Student: The target is a HigA family addiction module antidote protein. Where does this antibody Fv meet it?

Target: MLQHAAHPGEVLKDELEELGITPTELARQIDVPANRMSQIIQGKRSITGDTALRLGHWFKTDPQFWMNLQAQFDLVAAQETAGETIQALPTRPTEQGASTQPR

Starting Fv: VH: QVQLVQSGAEVKKPGASVKVSCKASGYTSTNYISNWVRQAPRQGLEWMGMIWLGVGLIRYAQKFKDRVTMTRDTSTSTVYMELSSLRSEDTAVYYCARNYAVITESNNKVYWGQGTLVTVSS VL: DIVMTQTPLSLSVTPGQPASISCRSSESLLSINGKTYLYWYLHKPGQPPQLLIYLVSNRASGVPDRFSGSGSGTDFTLKISRVEAEDVGVYYCMQGKYFRGTFGGGTKVEIK

Predicted complex (target, then binder):
Amino acid sequence: MLQHAAHPGEVLKDELEELGITPTELARQIDVPANRMSQIIQGKRSITGDTALRLGHWFKTDPQFWMNLQAQFDLVAAQETAGETIQALPTRPTEQGASTQPR
Amino acid sequence: QVQLVQSGAEVKKPGASVKVSCKASGYTSTNYISNWVRQAPRQGLEWMGMIWLGVGLIRYAQKFKDRVTMTRDTSTSTVYMELSSLRSEDTAVYYCARNYAVITESNNKVYWGQGTLVTVSS
Amino acid sequence: DIVMTQTPLSLSVTPGQPASISCRSSESLLSINGKTYLYWYLHKPGQPPQLLIYLVSNRASGVPDRFSGSGSGTDFTLKISRVEAEDVGVYYCMQGKYFRGTFGGGTKVEIK
Repeated sequence: MLQHAAHPGEVLKDELEELGITPTELARQIDVPANRMSQIIQGKRSITGDTALRLGHWFKTDPQFWMNLQAQFDLVAAQETAGETIQALPTRPTEQGASTQPR
Repeated sequence: QVQLVQSGAEVKKPGASVKVSCKASGYTSTNYISNWVRQAPRQGLEWMGMIWLGVGLIRYAQKFKDRVTMTRDTSTSTVYMELSSLRSEDTAVYYCARNYAVITESNNKVYWGQGTLVTVSS
Repeated sequence: DIVMTQTPLSLSVTPGQPASISCRSSESLLSINGKTYLYWYLHKPGQPPQLLIYLVSNRASGVPDRFSGSGSGTDFTLKISRVEAEDVGVYYCMQGKYFRGTFGGGTKVEIK
């Protein structure tokens, strides 16, 4: 069964719908501008460390969870737009005497 | 080569719990999503839930949310599914499946365990 | 949970003839990242399920090009251009939006 990275805003939206709280009310409770929260939910804005700390505090969860979601999304997006180009770039030269590692 | 090996068949009475294990062999990264799917006799496939190993995201199907717990042991590359308050309609083959969290043209494979028959009878 | 409705419940197909299976979701499977989380699986007797199509229309590795997927939003179709004997089994659509999953009810494909 294939699952793949989605924008952290989709996960956040799903959590808020489960709880019956609006994004606007969450933004008020964690003291962030309402348009920041809306942009995150819409996938137009990344979750920063500051936002992750505020979400982690409110949800009583490890803020690293939100940073991991954002990091995964950023990697997938980058791979989809530039992945083949990046794989064609050179890699760090092998040190003398360490000649057998595969790429 | 990822291979998933599940724990053996179980026979349970109504009201008991069952815990099925799924161990990966042939190295896997921590960035895999593990799913549990069951099939009752003469029925279709039914998704039960997922755990994203490296991130720790867990999601359960609404039908099972009060009775299912999914856990992981990253040191042994093993995930577990525990289903409590068993009923006769929980008799099914239980499958684990894993896929890499990033889907690409070169990485779109889903690995399945062999299935675990759980029989719930009075 | 998103409900997936699959039709028909079964197909009996003469070898070499086309087959078409329909799947509808209770809400759009399009996400904010522009992907549509719709998959097709084949479950053959005595084997684990096999992924055929991912993200609506992409064939998984090793899947013959006689299989094609299409659709958008809430309406999706799997087509087999020429059914062969090895295509027998139960076909499932599956949605994966919001890191949750739902299988359709399945379509049994048989050779007549």

Tutor: At the target's N-terminal tail and nearby helices. All structures and outcomes here are computed, not measured. Binder residues carry VH or VL and are numbered sequentially along each chain; unprefixed residues are the target's.

Student: How does VH G54→A + VL F99→Y bind compared with the start?

Tutor: More tightly, by prediction, so both swaps stay. In CDR-L3, VL Y99 keeps the old ring's contacts with A5, A6 and V11, loses H4, and adds a hydrogen bond to the A6 backbone. VH position 54 only grazes N68 either way, so the hydroxyl is the likelier contributor, though it isn't isolated.

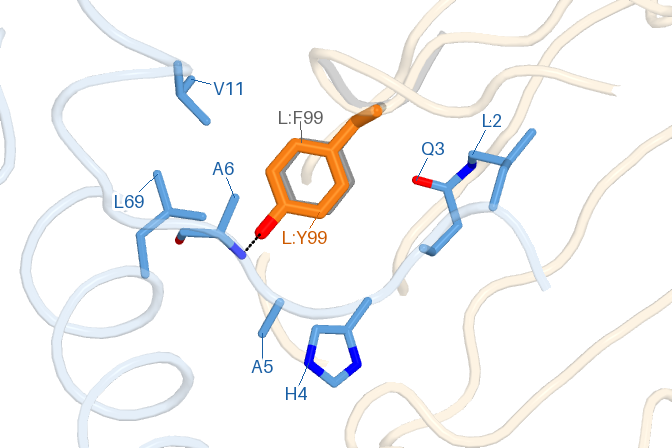
VL F99→Y, old side chain gray and new orange, with target residues including A5, A6 and V11 in blue. Dashes in these pictures mark polar contacts in a single prediction; only those that persist from model to model count as bonds in the text.

Student: True or false: VH W52→D + VH V110→I + VL Y37→S binds about as well as the best design so far.

Tutor: False; it is predicted to bind worse. In CDR-H2, VH D52 trades packing against L69 and Q72 for a hydrogen bond to Q72. In CDR-L1, VL S37 hardly reaches H4, where tyrosine rested. Losing two rings may outweigh the L2 contact that VH I110 adds.

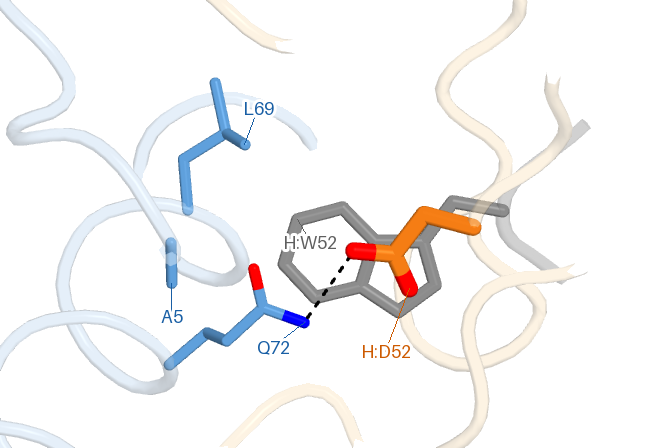
VH W52→D beside A5, L69 and Q72.

Student: Is VH W52→N + VH A54→G + VH A101→I a stronger binder?

Tutor: Yes, far stronger in the prediction, and all three carry forward. In CDR-H3, VH I101 replaces alanine's backbone hydrogen bond to A5 with packing against A5, Q72 and V76, plausibly filling space between tail and helix. VH N52 gives up the ring's packing and hydrogen-bonds to Q72, while the restored glycine makes little contact.

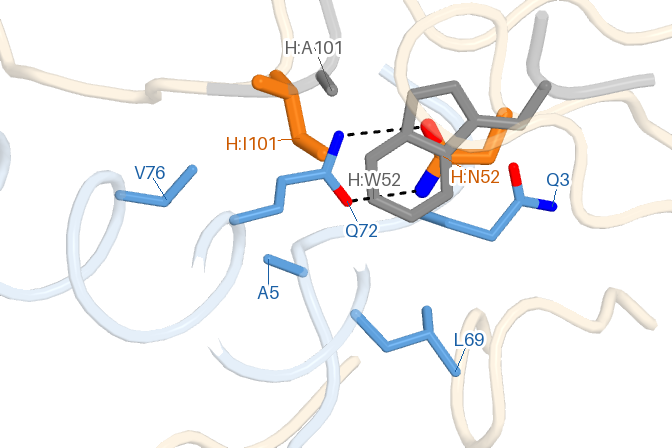
VH A101→I and VH W52→N near A5, L69, Q72 and V76.

Student: Can VH R59→G + VL S31→T + VL Y37→N out-bind that design?

Tutor: No, its modelled binding falls short. Glycine removes the CDR-H2 salt bridges to D14 and E15. In CDR-L1, VL T31 loses serine's hydrogen bond to E10, and VL N37 loses both H4 packing and a bond to the A5 backbone. Any of these could matter.

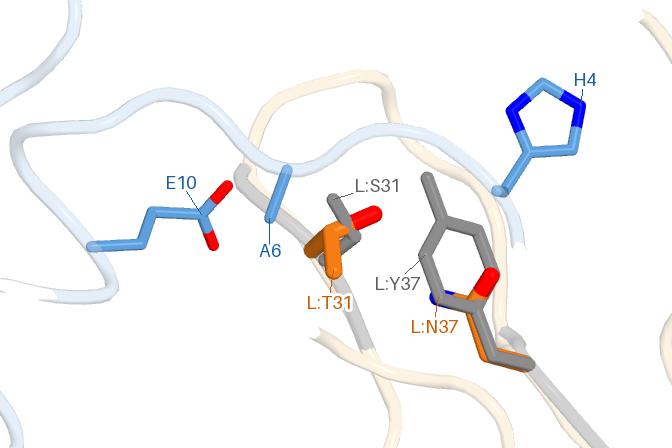
VL Y37→N and VL S31→T near H4, A6 and E10, with the old binder laid onto the new pose.

Student: Would one expect VH I101→L + VH I103→P + VL G96→S to bind less well than the best design so far?

Tutor: Yes, weaker binding is expected. VH L101 misses V76, and VH P103 keeps H4 but loses the backbone hydrogen bond to E80. In CDR-L3, VL S96 gains contacts with L2 and Q3, apparently too little to compensate.

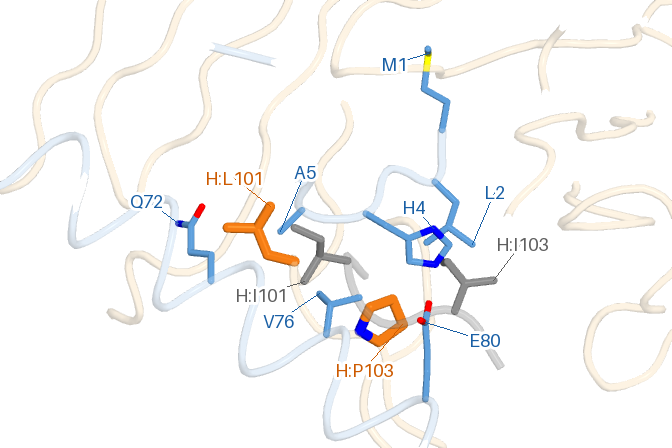
VH I101→L and VH I103→P near H4, A5, Q72, V76 and E80.

Student: How does VH R59→K compare?

Tutor: It is predicted to bind more tightly and becomes the best design so far. Lysine bridges to the acidic D14 and E15 just as arginine does, while VH K65 loses its salt bridge to E18. The contacts don't explain the gain.

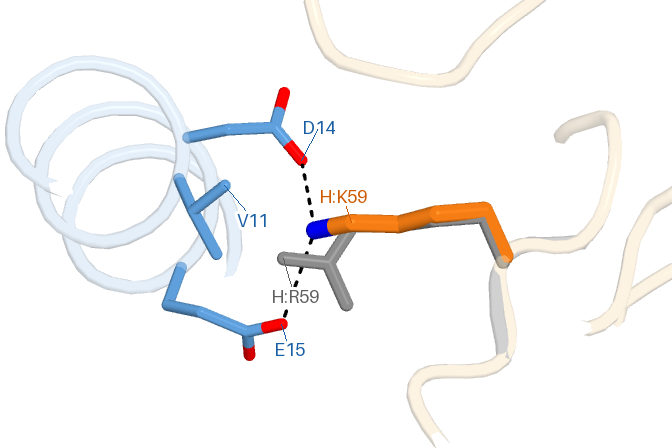
VH R59→K beside V11, D14 and E15.

Student: True or false: VL Y39→M binds about as well as that lysine mutant.

Tutor: True, the predictions are about equal, so tyrosine stays. This CDR-L1 methionine keeps L2 but gives up packing and a hydrogen bond with H4. Those contacts seem dispensable, or are offset by rearrangements around M1 and Q3.

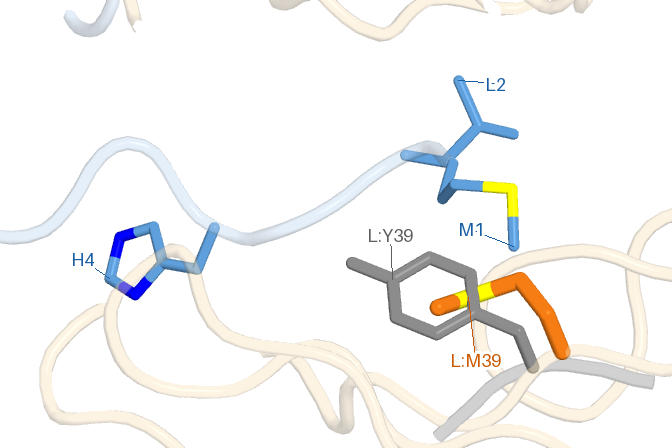
VL Y39→M beside M1, L2 and H4.

Student: Is VH V110→G + VL Y54→K stronger than the best design so far?

Tutor: No, it is predicted to be far weaker. Glycine strips away the CDR-H3 valine's contacts with M1 and L2, and the framework lysine keeps L2 but loses H4. Together they probably leave the tail's hydrophobic tip poorly enclosed.

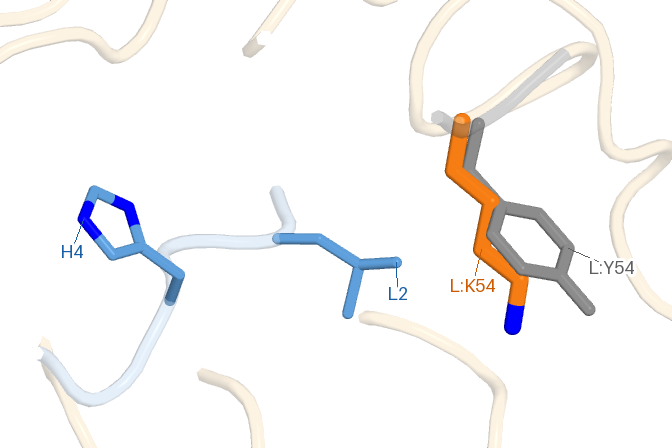
VL Y54→K beside L2 and H4.

Student: Can VL L55→H out-bind the best design so far?

Tutor: No, it falls short in the prediction. This CDR-L2 leucine lies against H4, whereas histidine only brushes it. A nonpolar side chain seems to support that ring better.

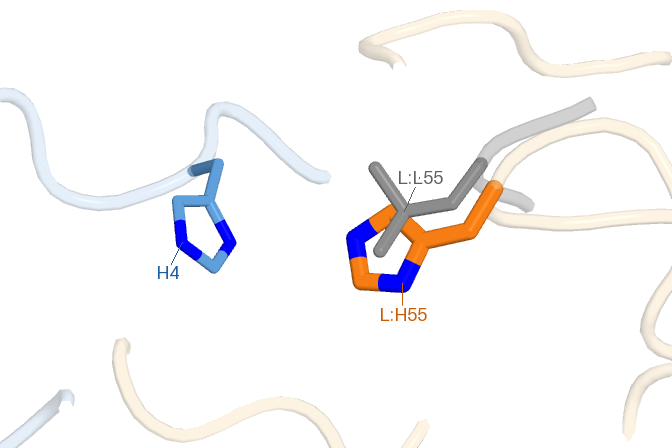
VL L55→H beside H4.

Student: Should one expect weaker binding from VH I101→V?

Tutor: Yes, far weaker binding is expected than for the best design so far. Valine, just one carbon smaller, retains V76 but loses A5 and Q72. This lone swap suggests that isoleucine's reach across all three matters greatly.

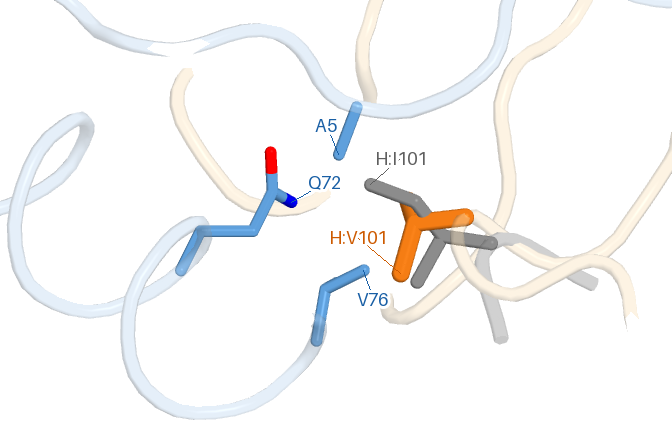
VH I101→V among A5, Q72 and V76.

Student: How does VH N35→M compare with the best design so far?

Tutor: Its computed binding is weaker. Both residues touch M1 from CDR-H1, but methionine lacks the amide that hydrogen-bonds to the M1 backbone. Even beside a hydrophobic residue, the backbone apparently benefits from a polar partner.

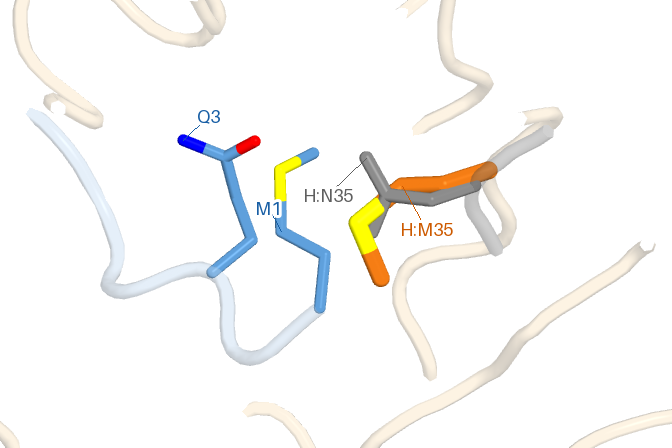
VH N35→M beside M1 and Q3.

Student: True or false: VH N52→I + VL Y39→L ties with the best design so far.

Tutor: False; predicted binding is far worse. VH I52 cannot make asparagine's hydrogen bond to Q72, and VL L39 keeps L2 but loses H4. Since VL M39 tolerates a similar loss, suspicion falls on VH I52, though leucine's branched shape could also contribute.

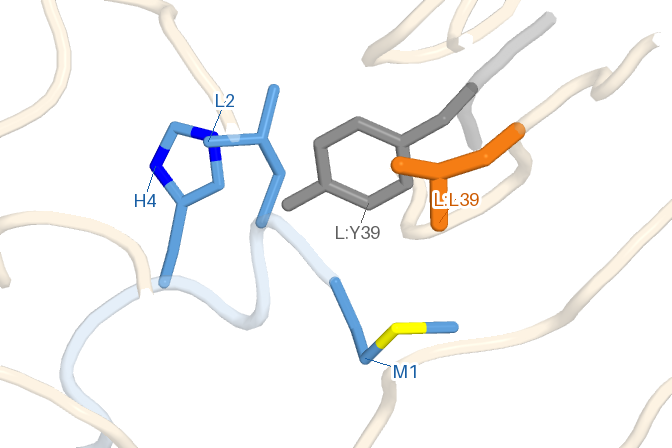
VL Y39→L beside M1, L2 and H4.

Student: Is VL N33→Y + VL M94→W + VL Y98→W a stronger binder?

Tutor: No, it is modelled as weaker than the best design so far. VL Y33 adds H7 and E10, and in CDR-L3 VL W94 adds Q3, but VL W98 loses D14. VL S31 and VL I32 also lose hydrogen bonds to E10, so the added bulk may displace its neighbours.

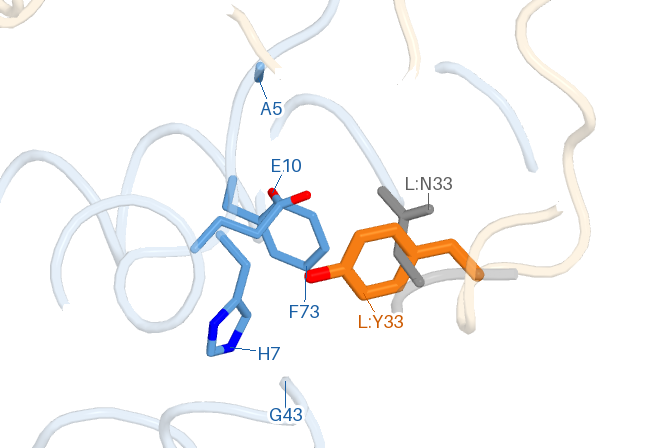
VL N33→Y near H7, E10 and F73.

Student: Can VH S106→R + VL S31→M out-bind the best design so far?

Tutor: No, it is predicted to fall short. In CDR-H3, arginine turns a hydrogen bond with E84 into a salt bridge, while VL M31 merely rests against E10, where serine made a hydrogen bond. Denying that carboxylate a polar partner may cost more than the bridge returns.

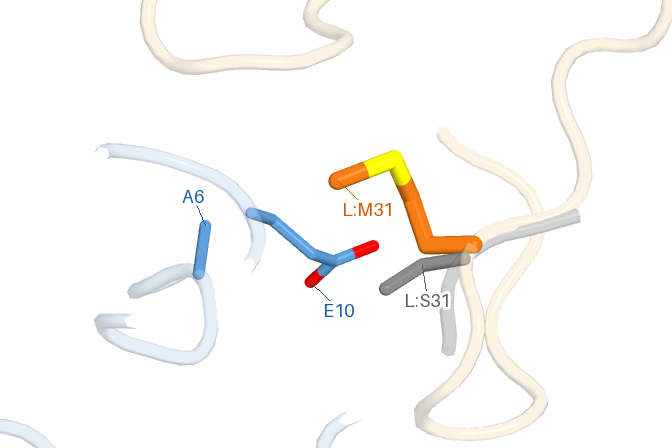
VL S31→M beside A6 and E10.

Student: Would one expect VH L57→Y + VH N99→G + VH V102→R to bind less well than the best design so far?

Tutor: Yes, weaker binding is expected. VH Y57 in CDR-H2 and VH R102 in CDR-H3 add hydrogen bonds to E15 and Q79 respectively. But VH G99 loses asparagine's packing with L2 and its bond to the Q3 backbone, perhaps loosening the tail.

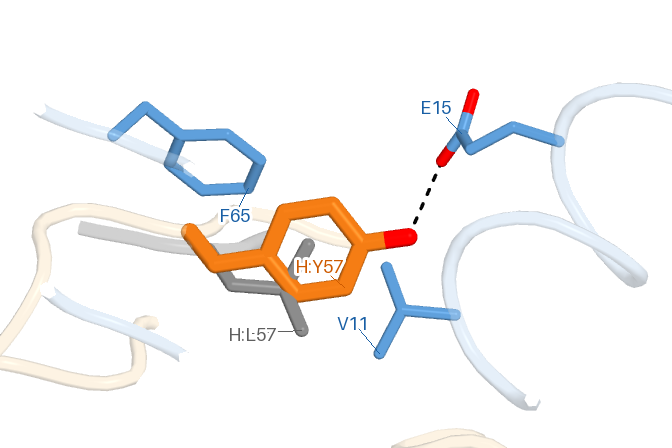
VH L57→Y beside V11, E15 and F65.

Student: Which mutant ranks highest overall?

Tutor: The one carrying VH W52→N + VH R59→K + VH A101→I + VL F99→Y. It is predicted to bind far better than the start, with a confidently modelled interface.

Its sequence: VH: QVQLVQSGAEVKKPGASVKVSCKASGYTSTNYISNWVRQAPRQGLEWMGMINLGVGLIKYAQKFKDRVTMTRDTSTSTVYMELSSLRSEDTAVYYCARNYIVITESNNKVYWGQGTLVTVSS VL: DIVMTQTPLSLSVTPGQPASISCRSSESLLSINGKTYLYWYLHKPGQPPQLLIYLVSNRASGVPDRFSGSGSGTDFTLKISRVEAEDVGVYYCMQGKYYRGTFGGGTKVEIK

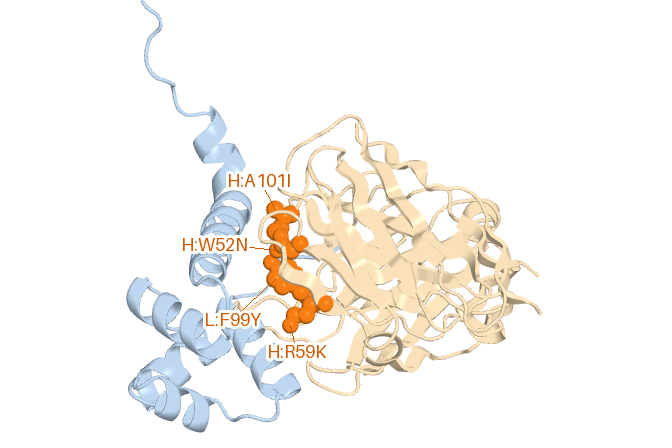
The whole final complex, target pale blue and binder pale orange, with side chains that differ from the start as orange spheres.

Student: What does this target want from a binder?

Tutor: The predictions favor a snugly held tail: nonpolar support from VH V110 at M1 and L2 and from VL L55 at H4, plus backbone hydrogen bonds from VH N35, VH N99 and VL Y99. They favor isoleucine at VH 101, spanning A5, Q72 and V76, and lysine over arginine at VH 59, facing D14 and E15. Small polar partners, VH N52 for Q72 and VL S31 for E10, also look useful. Among these, only VH 35, VH 59, VH 101 and VL 55 are backed by single swaps.

VL 39 tolerates methionine. Otherwise, the predictions argue against shortening VH I101, hollowing out the tail's pocket with glycine, or trading hydrogen bonds for bulk.